# Substitutions in a minibinder against deoxyguanosine kinase

Target, deoxyguanosine kinase from Sauria: MTLIFRHTPPRQKPSLPMRSPSSSGGSMAAAAGSFSRAAKRLSVEGNIAAGKSTFVGLLRKAFPAWRLTPEPVAKWQEVRATAARQACPSPVFGNLLEMVYREPSRWSYTFQTYSCLSRLKVQLAAQSPRSPEAVLVFERSVYSDRYIFAKNLFEIGHMTEIEWIIYQDWHTFLLQTFGDQLALHGFLYLRAPPEVCFERLRCRSRPEEKEVQLSYLEQLHIQHENWLVKKTTLIHSGALRDVPVLILDVTKDFENDPNEQRKLVGQVKTFMKTLCSDSLPSISTTVCK

Starting minibinder, 85 residues: MLERAMRAYEEIYRRRHDFSTQELFNALFDVYVEALQELLRDDDSDDDDDDDDDDSSERINLFHRLFFTFFITVFRDRRDEADDA

Folding the sequences together gives this model.
């Protein structure tokens, strides 16, 4: 009766002014000033088993003041069937991991939608650190959710064209709604050949994870290269294209190699100096004083 | 099932100005998760051994379209009212 779409009602007016009055006049400056305290925000990107968790541990040791936020759904790519159920933040997430393994064409769209919303929730909660010198580091991003993983799932046939169109529309809407809070100042791309990632995956994964094929890692590698290196991926925003990328070669094992660890940390330190020359400032850095 | 989600949506929509943007997202996300859990339980309980996965996929797609509409409507109406002020 009144159950369906009661609140899909029309806009108030058809021709609202597109440019909001810039002269908001008054108290709105205080809210903008509060946001400008945000720390630099980085995302660590990389293929499955490229060494992201080890690298994040290295950053934690090298930069104790940095805030490191793990990927809330990282377990779906590294599948530990028994442990994943206990480590999942909610029962819904644990069920979706099993469902995607059994029926990827049926559940990939639902999983990508849930994963992106879950990540957004975590990223929104992390956005006001007490120290302005703190750097926020995220394991992957809402951008890799779309331009790497969802895009690849569509291209290999696990999402229909309609699902892909709707996913992209919703993703674009979320970026427009939360834009300033999702802004990134840099990407740290852990680059390794897919064969190296495959060997690392086999060494760290249980037999259940053998369903991840080298060809899938090859596909994901191409997606990372197109997005972060070649810059040929069709993306929603020119601002995202301008975000600096540090390419970190992790072909060599670095977990137990102090020299390689120092090399990687040195590259990050140099990269941070480049960001401090303010090439891509956070949006809303307007001075409120 | 959808009735509970609609009631929760109506409450959130009515109170949309009582929340920050982040709080509003969290409230809508909680409704989404609860409704998704119920949808997945109904799909799992299947009293239909020979029913097609196509029907289940259509229900899931319709579910997501409904919740996209919820999210979009809440944030657009809140934003449009702020722009008119």
């Amino acid at each position: 009766m009144t159950l369906i779409f009661r609140h899909t009602p029309p806009r108030q007016k058809p021709s609202l002014p597109m440019r909001s009055p810039s002269s908001s006049g008054g108290s709105m400056a205080a809210a903008a000033g509060s946001f400008s305290r945000a720390a630099k925000r980085l995302s660590v990107e990389g293929n499955i088993a490229a060494g992201k968790s080890t690298f994040v541990g290295l950053l934690r040791k090298a930069f104790p003041a940095w805030r490191l936020t793990p990927e809330p759904v990282a377990k779906w790519q590294e599948v530990r069937a028994t442990a994943a159920r206990q480590a999942c933040p909610s029962p819904v997430f644990g069920n979706l991991l099993e469902m995607v393994y059994r029926e990827p064409s049926r559940w990939s769209y639902t999983f990508q939608t849930y994963s992106c919303l879950s990540r957004l929730k975590v990223q929104l909660a992390a956005q006001s650190p007490r120290s302005p010198e703190a750097v926020l580091v995220f394991e992957r991003s809402v951008y890799s959710d779309r331009y790497i993983f969802a895009k690849n799932l569509f291209e290999i046939g696990h999402m229909t064209e309609i699902e892909w169109i709707i996913y992209q529309d919703w993703h674009t809407f979320l970026l427009q709604t939360f834009g300033d809070q999702l802004a990134l100042h840099g990407f740290l791309y852990l680059r390794a050949p897919p064969e190296v990632c495959f060997e690392r995956l086999r060494c760290r994964s249980r037999p259940e994870e053998k369903e991840v094929q080298l060809s899938y890692l090859e596909q994901l590698h191409i997606q990372h290269e197109n997005w972060l290196v070649k810059k040929t991926t069709l993306i929603h925003s020119g601002a995202l294209r301008d975000v600096p990328v540090l390419i970190l070669d992790v072909t060599k094992d670095f977990e137990n190699d102090p020299n390689e660890q120092r090399k990687l940390v040195g590259q990050v330190k140099t990269f941070m100096k480049t960001l401090c020359s303010d090439s891509l400032p956070s949006i809303s850095t307007t001075v409120c004083k | 099932m959808l009735e509970r989600a609609m009631r929760a949506y109506e409450e959130i929509y009515r109170r949309r100005h009582d929340f920050s943007t982040q709080e509003l997202f969290n409230a809508l996300f909680d409704v989404y998760v609860e409704a998704l859990q119920e949808l997945l339980r109904d799909d799992d309980s299947d009293d239909d051994d020979d029913d097609d996965d196509d029907d289940s996929s259509e229900r899931i797609n319709l579910f997501h379209r409904l919740f996209f509409t919820f999210f979009i409507t809440v944030f657009r109406d809140r934003r449009d009212e702020a722009d008119d002020a």

The site was a largely helical face of the kinase. In the starting design, the binder's second helix ran from target Trp107 past Tyr114 and Leu117 to Lys121 and Leu124. Its third helix reached from target Arg106 to a hydrophobic patch around Trp170, Phe173 and Phe178.

All structures here were computed, and every verdict on binding comes from a prediction of interface quality, not a measurement. Each variant was made from the current lead, at first the starting design, and compared with it. Substitutions are always in the binder, and residues numbered above 85 are always the target's.

## 1. Gln22Val and Ile72Asp

Predicted binding was essentially unchanged, and neither substitution was kept. In the second helix, Val22 lay against target Leu124 as glutamine had. In the third, Asp72 still met target Phe173, although a carboxylate is usually a poorer partner for an aromatic ring than isoleucine. The binder moved, and its Asp80 lost a salt bridge to target Arg11.

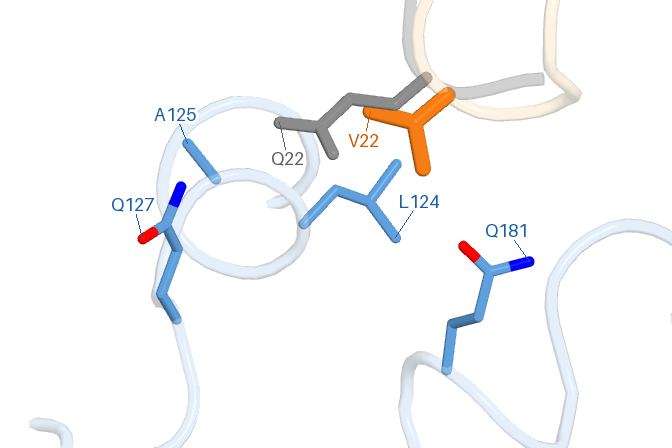
Gln22Val near target Leu124 and Gln181, with the old side chain in gray, the new one in orange and target residues in blue. These views use one predicted model apiece and draw its polar contacts as dashes; some don't hold up in repeat predictions, and the text doesn't count them.

## 2. Glu3Arg, Tyr9Phe and Ser56Lys

The calculation rated this variant about level with the current lead, which stayed in place. Positions 3 and 9, in the first helix, had no lasting contact with the target in either form. Lys56 gave up serine's hydrogen bond to target Arg106 and rested on Trp107 instead. Binder Asp43 lost its salt bridge to Arg106 while Asp54 gained one, which may have evened things out.

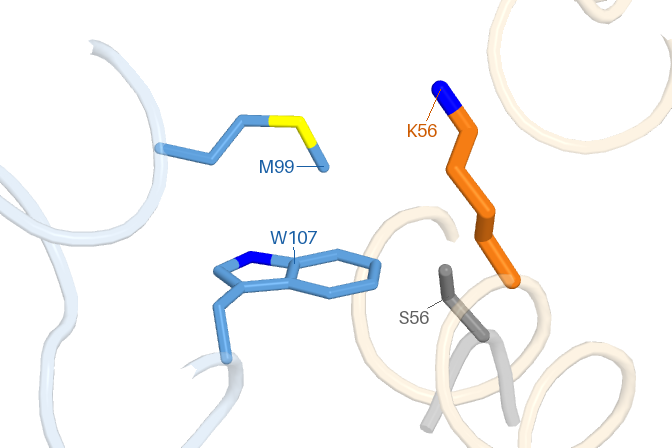
Ser56Lys beside target Met99 and Trp107, with the old binder superposed on the new pose.

## 3. Tyr32Lys and Arg76Phe

This variant was far less likely to bind, by the model, which could not place it reliably. Tyr32 had covered target Tyr114 and Leu117, whereas Arg76 had only grazed target Arg11. Putting a flexible, charged side chain where a ring had lain on that hydrophobic surface was the likelier cause, though the two substitutions were not separated.

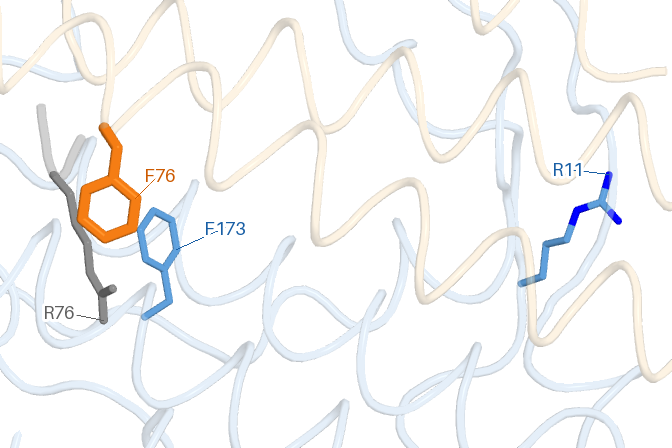
Arg76Phe with target Arg11 and Phe173.

## 4. Tyr13His, Leu36Met and Leu40Tyr

Predicted affinity was much lower. Position 13 stayed clear of the target. Met36 kept leucine's contact with target Val92 but lost Thr110. Leu40 had nestled among target Leu96, Met99 and Trp107, whereas Tyr40 merely brushed Phe93, suggesting that the larger ring did not fit there. Nearby, binder Asp43 came away from both Arg106 and Trp107.

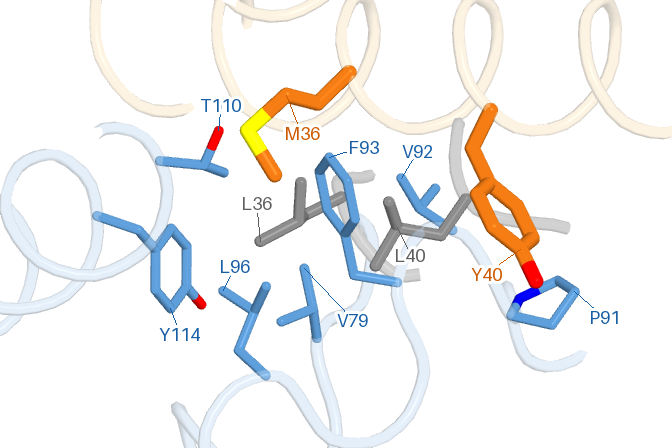
Leu40Tyr and Leu36Met among target Val92, Phe93, Leu96 and Thr110.

## 5. Tyr32Asn and Asp83Asn

The calculation strongly disfavored this pair and gave no trustworthy arrangement of the complex. Asp83, near the binder's end, had held no persistent contact, so suspicion again fell on position 32. A short, polar asparagine would cover much less of target Tyr114 and Leu117 than tyrosine had.

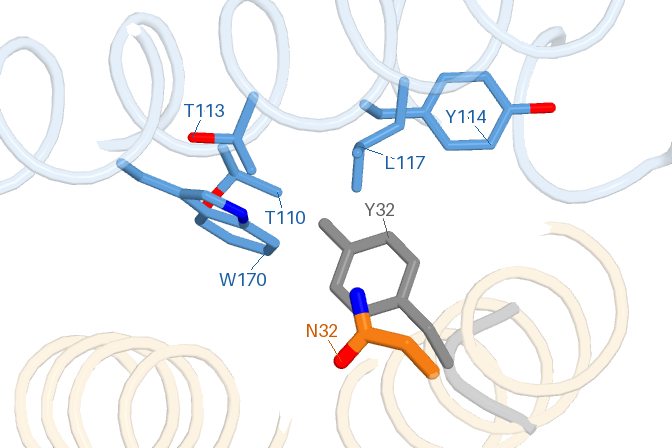
Tyr32Asn near target Tyr114 and Leu117, with the variant superposed on the earlier design's pose.

## 6. Leu36Trp and Asp84Met

Predicted binding was far weaker, and the binder's position became uncertain. Leu36 had sat against target Val92 and Thr110, while Asp84 had been outside the interface. Tryptophan may have been too bulky for the space at position 36, but there was no dependable structure in which to check this.

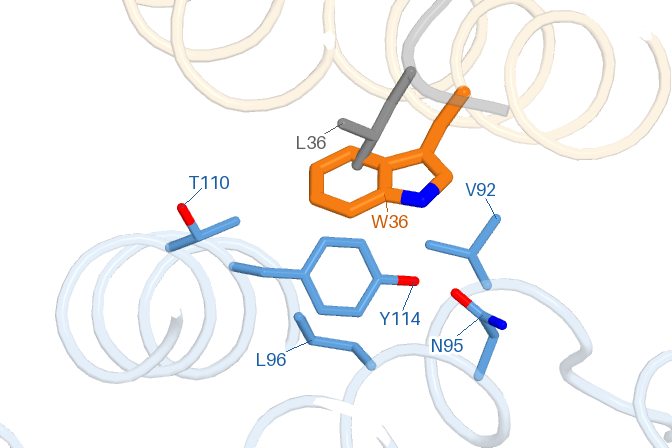
Leu36Trp with target Val92, Leu96, Thr110 and Tyr114.

## 7. Phe29Glu and Glu81Leu

By the model, binding became much less likely, with no credible placement on the target. Phe29 had spanned target Tyr114, Leu117, Ser118 and Lys121; Glu81 had no regular partner. Although glutamate could in principle pair with Lys121, it would bring charge onto a largely nonpolar surface and remove the ring that covered it.

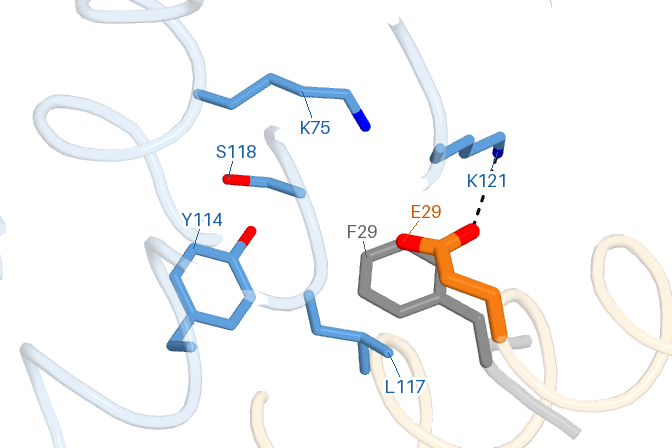
Phe29Glu facing target Tyr114, Leu117, Ser118 and Lys121.

## 8. Leu40Ile and His64Asn

Predicted affinity was higher, and this variant became the current lead. Ile40 preserved leucine's contacts with target Leu96, Met99 and Trp107 and added Asn95. In the third helix, His64 had leaned on target Tyr109, Thr110 and Thr113. The smaller Asn64 kept Tyr109 and formed a hydrogen bond to Thr110, a natural pairing of amide and hydroxyl.

As the binder resettled, its Leu39 reached Trp107 and its Asp44 formed a salt bridge with Arg102, while a few contacts elsewhere lapsed. Either substitution, or both, could have produced the gain.

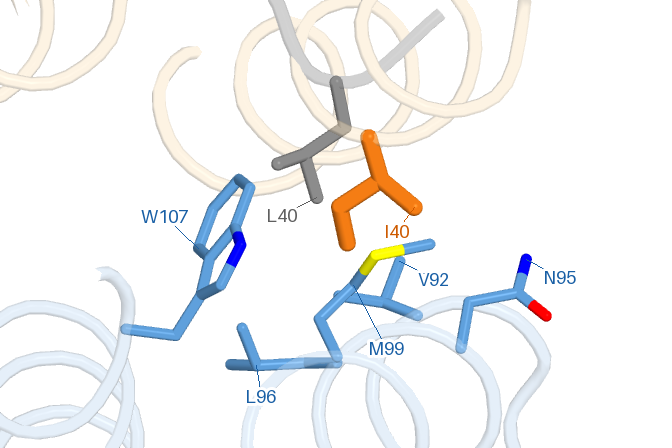
Leu40Ile among target Asn95, Leu96, Met99 and Trp107.

## 9. Ser56Gln and Phe71Met

This pair was disfavored by the calculation and was dropped. Gln56 hydrogen-bonded to target Arg106, which serine only skimmed in the current lead. Met71, however, touched Leu174 rather than Trp170, the partner of Phe71, and binder Leu39 slipped off Trp107. The new hydrogen bond apparently did not make up for the altered packing.

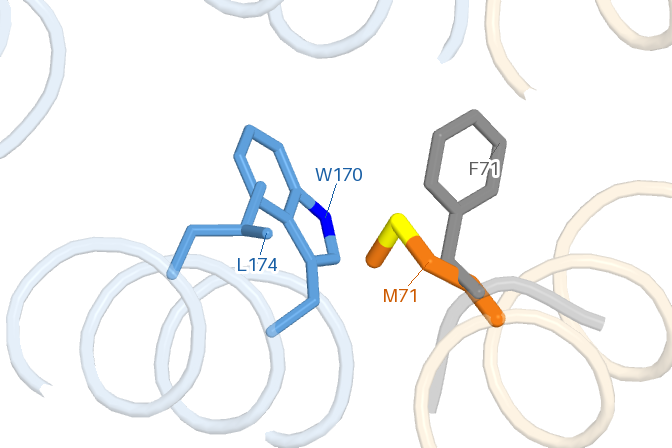
Phe71Met near target Trp170 and Leu174, with the old binder superposed on the new pose.

## 10. Phe29Ala and Asn64Asp

Predicted binding weakened sharply. Asp64 retained asparagine's contact with target Tyr109 and its hydrogen bond to Thr110. Ala29, by contrast, lost Leu117 and Ser118 and scarcely reached Lys121. The missing ring was the more visible explanation, although the added charge at position 64 may also have carried a cost.

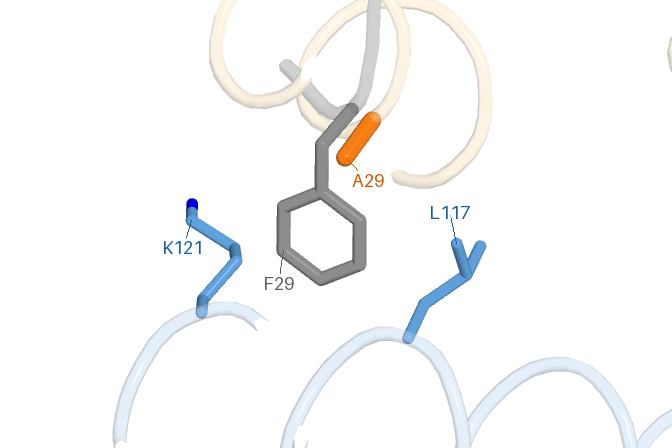
Phe29Ala opposite target Leu117 and Lys121, with the old binder superposed on the new pose.

## 11. Ser57Asp and Phe68Leu

Predicted affinity hardly moved, so the current lead was retained. Asp57 turned serine's marginal contact with target Arg106 into a salt bridge. Leu68 stayed on Trp170 but no longer reached Ile166, as phenylalanine had. At target Lys121, a hydrogen bond from binder Asn26 replaced the salt bridge from Asp30. The gains and losses may simply have cancelled.

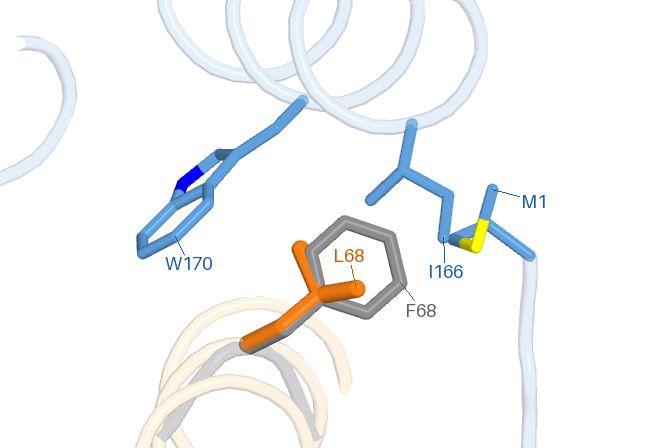
Phe68Leu beside target Ile166 and Trp170, with the old binder superposed on the new pose.

## 12. Gln22Val, Leu62Ala and Phe75Leu

The calculation favored this variant, and it took over as the current lead with the substitutions from variant 8 still in place. Position 22 switched from target Leu124 to Phe178, a suitable nonpolar partner for valine. Leu75 lay on Phe173, whereas Phe75 had met Thr177 and Phe178. Position 62 remained away from the target.

In the adjusted complex, binder Tyr32 and Phe67 both gained contact with Thr113, which suggested a closer fit at the center of the site. Gln22Val had brought no gain alongside Ile72Asp in variant 1, and none of these substitutions was tested alone.

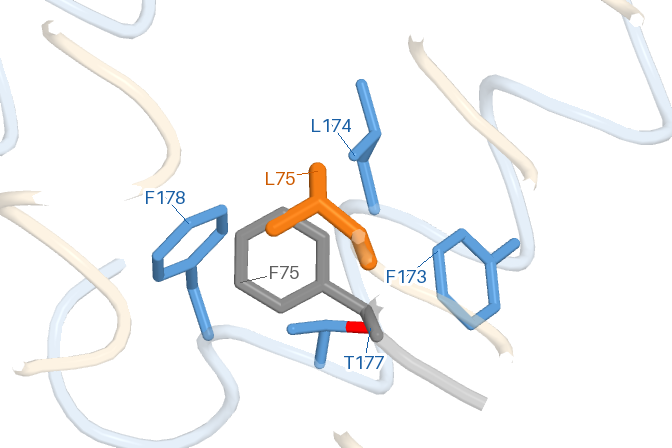
Phe75Leu among target Phe173, Leu174, Thr177 and Phe178.

## 13. Leu36Gln, Leu39Tyr and Arg79Gln

The model made this variant far less likely to bind. In the current lead, Leu36 rested on target Tyr114 and Leu39 on Trp107; neither replacement held a contact. Gln79 lay against Thr177 instead of arginine's partner, Phe173. Binder Ser56 also lost its hydrogen bond to Arg106. Separating the aliphatic face of the second helix from the target's aromatic rings probably contributed to the drop.

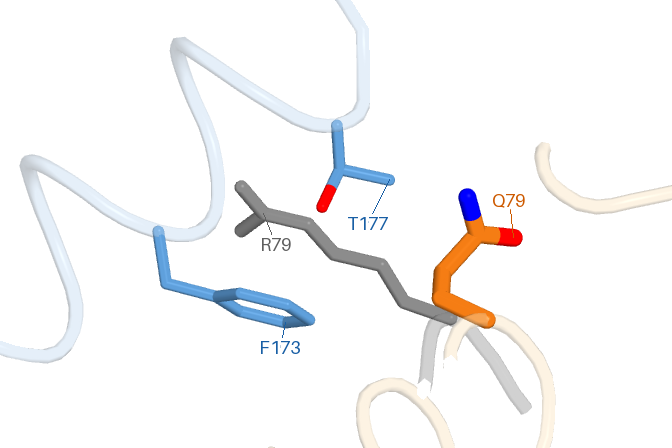
Arg79Gln near target Phe173 and Thr177, with the old binder superposed on the new pose.

## 14. Tyr32Asn, Phe67Leu and Arg76Tyr

Predicted affinity fell steeply. Asn32 stayed by target Tyr114, with a backbone hydrogen bond, but lost tyrosine's contacts with Thr113 and Leu117. Phe67 had bridged Thr113, Leu117 and Trp170, none of which Leu67 reliably reached. Tyr76 kept Phe173 but could not reproduce arginine's salt bridge to Asp169. Each loss was a plausible cause, and the first two uncovered the same central patch.

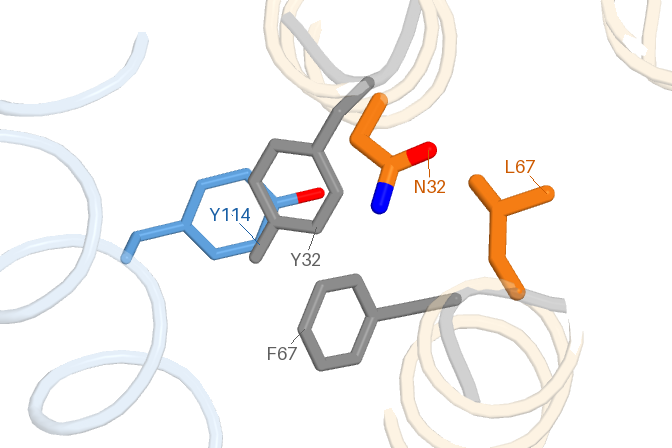
Tyr32Asn and Phe67Leu with target Tyr114, the old binder superposed on the new pose.

## 15. Phe29Ile and Arg79Gln

Predicted binding was weaker, and the current lead stood. Ile29 kept target Leu117 but lost Tyr114, Ser118 and Lys121, suggesting that hydrophobicity could not replace the ring's reach. Gln79 left Phe173 and only glanced off Thr177. Binder Phe67 also withdrew from Thr113 and Leu117.

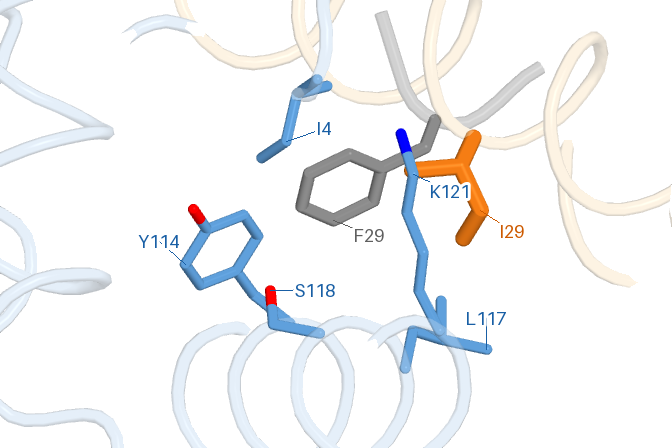
Phe29Ile facing target Tyr114, Leu117, Ser118 and Lys121.

## The resulting design and what the site wants

The best design was variant 12, carrying Gln22Val, Leu40Ile, Leu62Ala, His64Asn and Phe75Leu. Its interface was modelled with confidence, and its predicted binding was stronger than that of the starting design.

Final sequence: MLERAMRAYEEIYRRRHDFSTVELFNALFDVYVEALQELIRDDDSDDDDDDDDDDSSERINAFNRLFFTFFITVLRDRRDEADDA

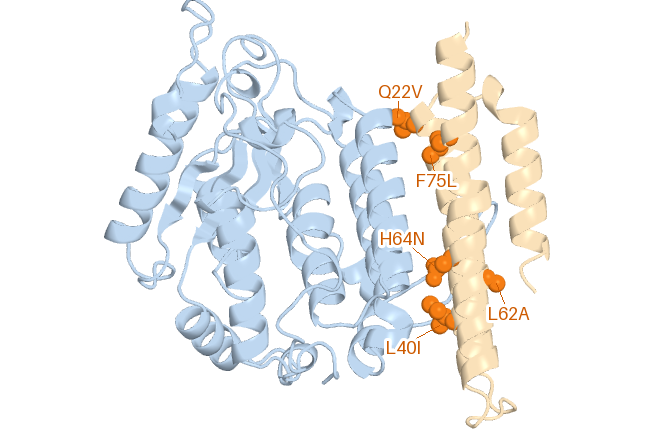
The whole final complex, with the target in pale blue, the binder in pale orange and side chains that differ from the start as orange spheres.

The predictions favored aromatic cover over target Thr113, Tyr114, Leu117 and Lys121, supplied by binder Phe29, Tyr32 and Phe67. Every variant that replaced one of these fared worse, though always with other substitutions present. Phe25 extended this cover to Leu124 and Phe178 but was never varied.

Toward target Tyr114, Trp107, Leu96 and Met99, the calculations favored medium-sized aliphatic side chains: Leu36, Leu39 and Ile40. Nearby, Asn64 offered a hydrogen bond to Thr110. Around Phe173 and Phe178, the best design used Val22, Ile72 and Leu75, along with Arg79 and with Arg76, which also paired with Asp169. Added polar contacts to Arg106 brought no net predicted gain in the combinations tried.

On this computed evidence, the substitutions to avoid were small or charged residues at 29, polar nonaromatic residues at 32, and bulky rings at 36, 39 or 40.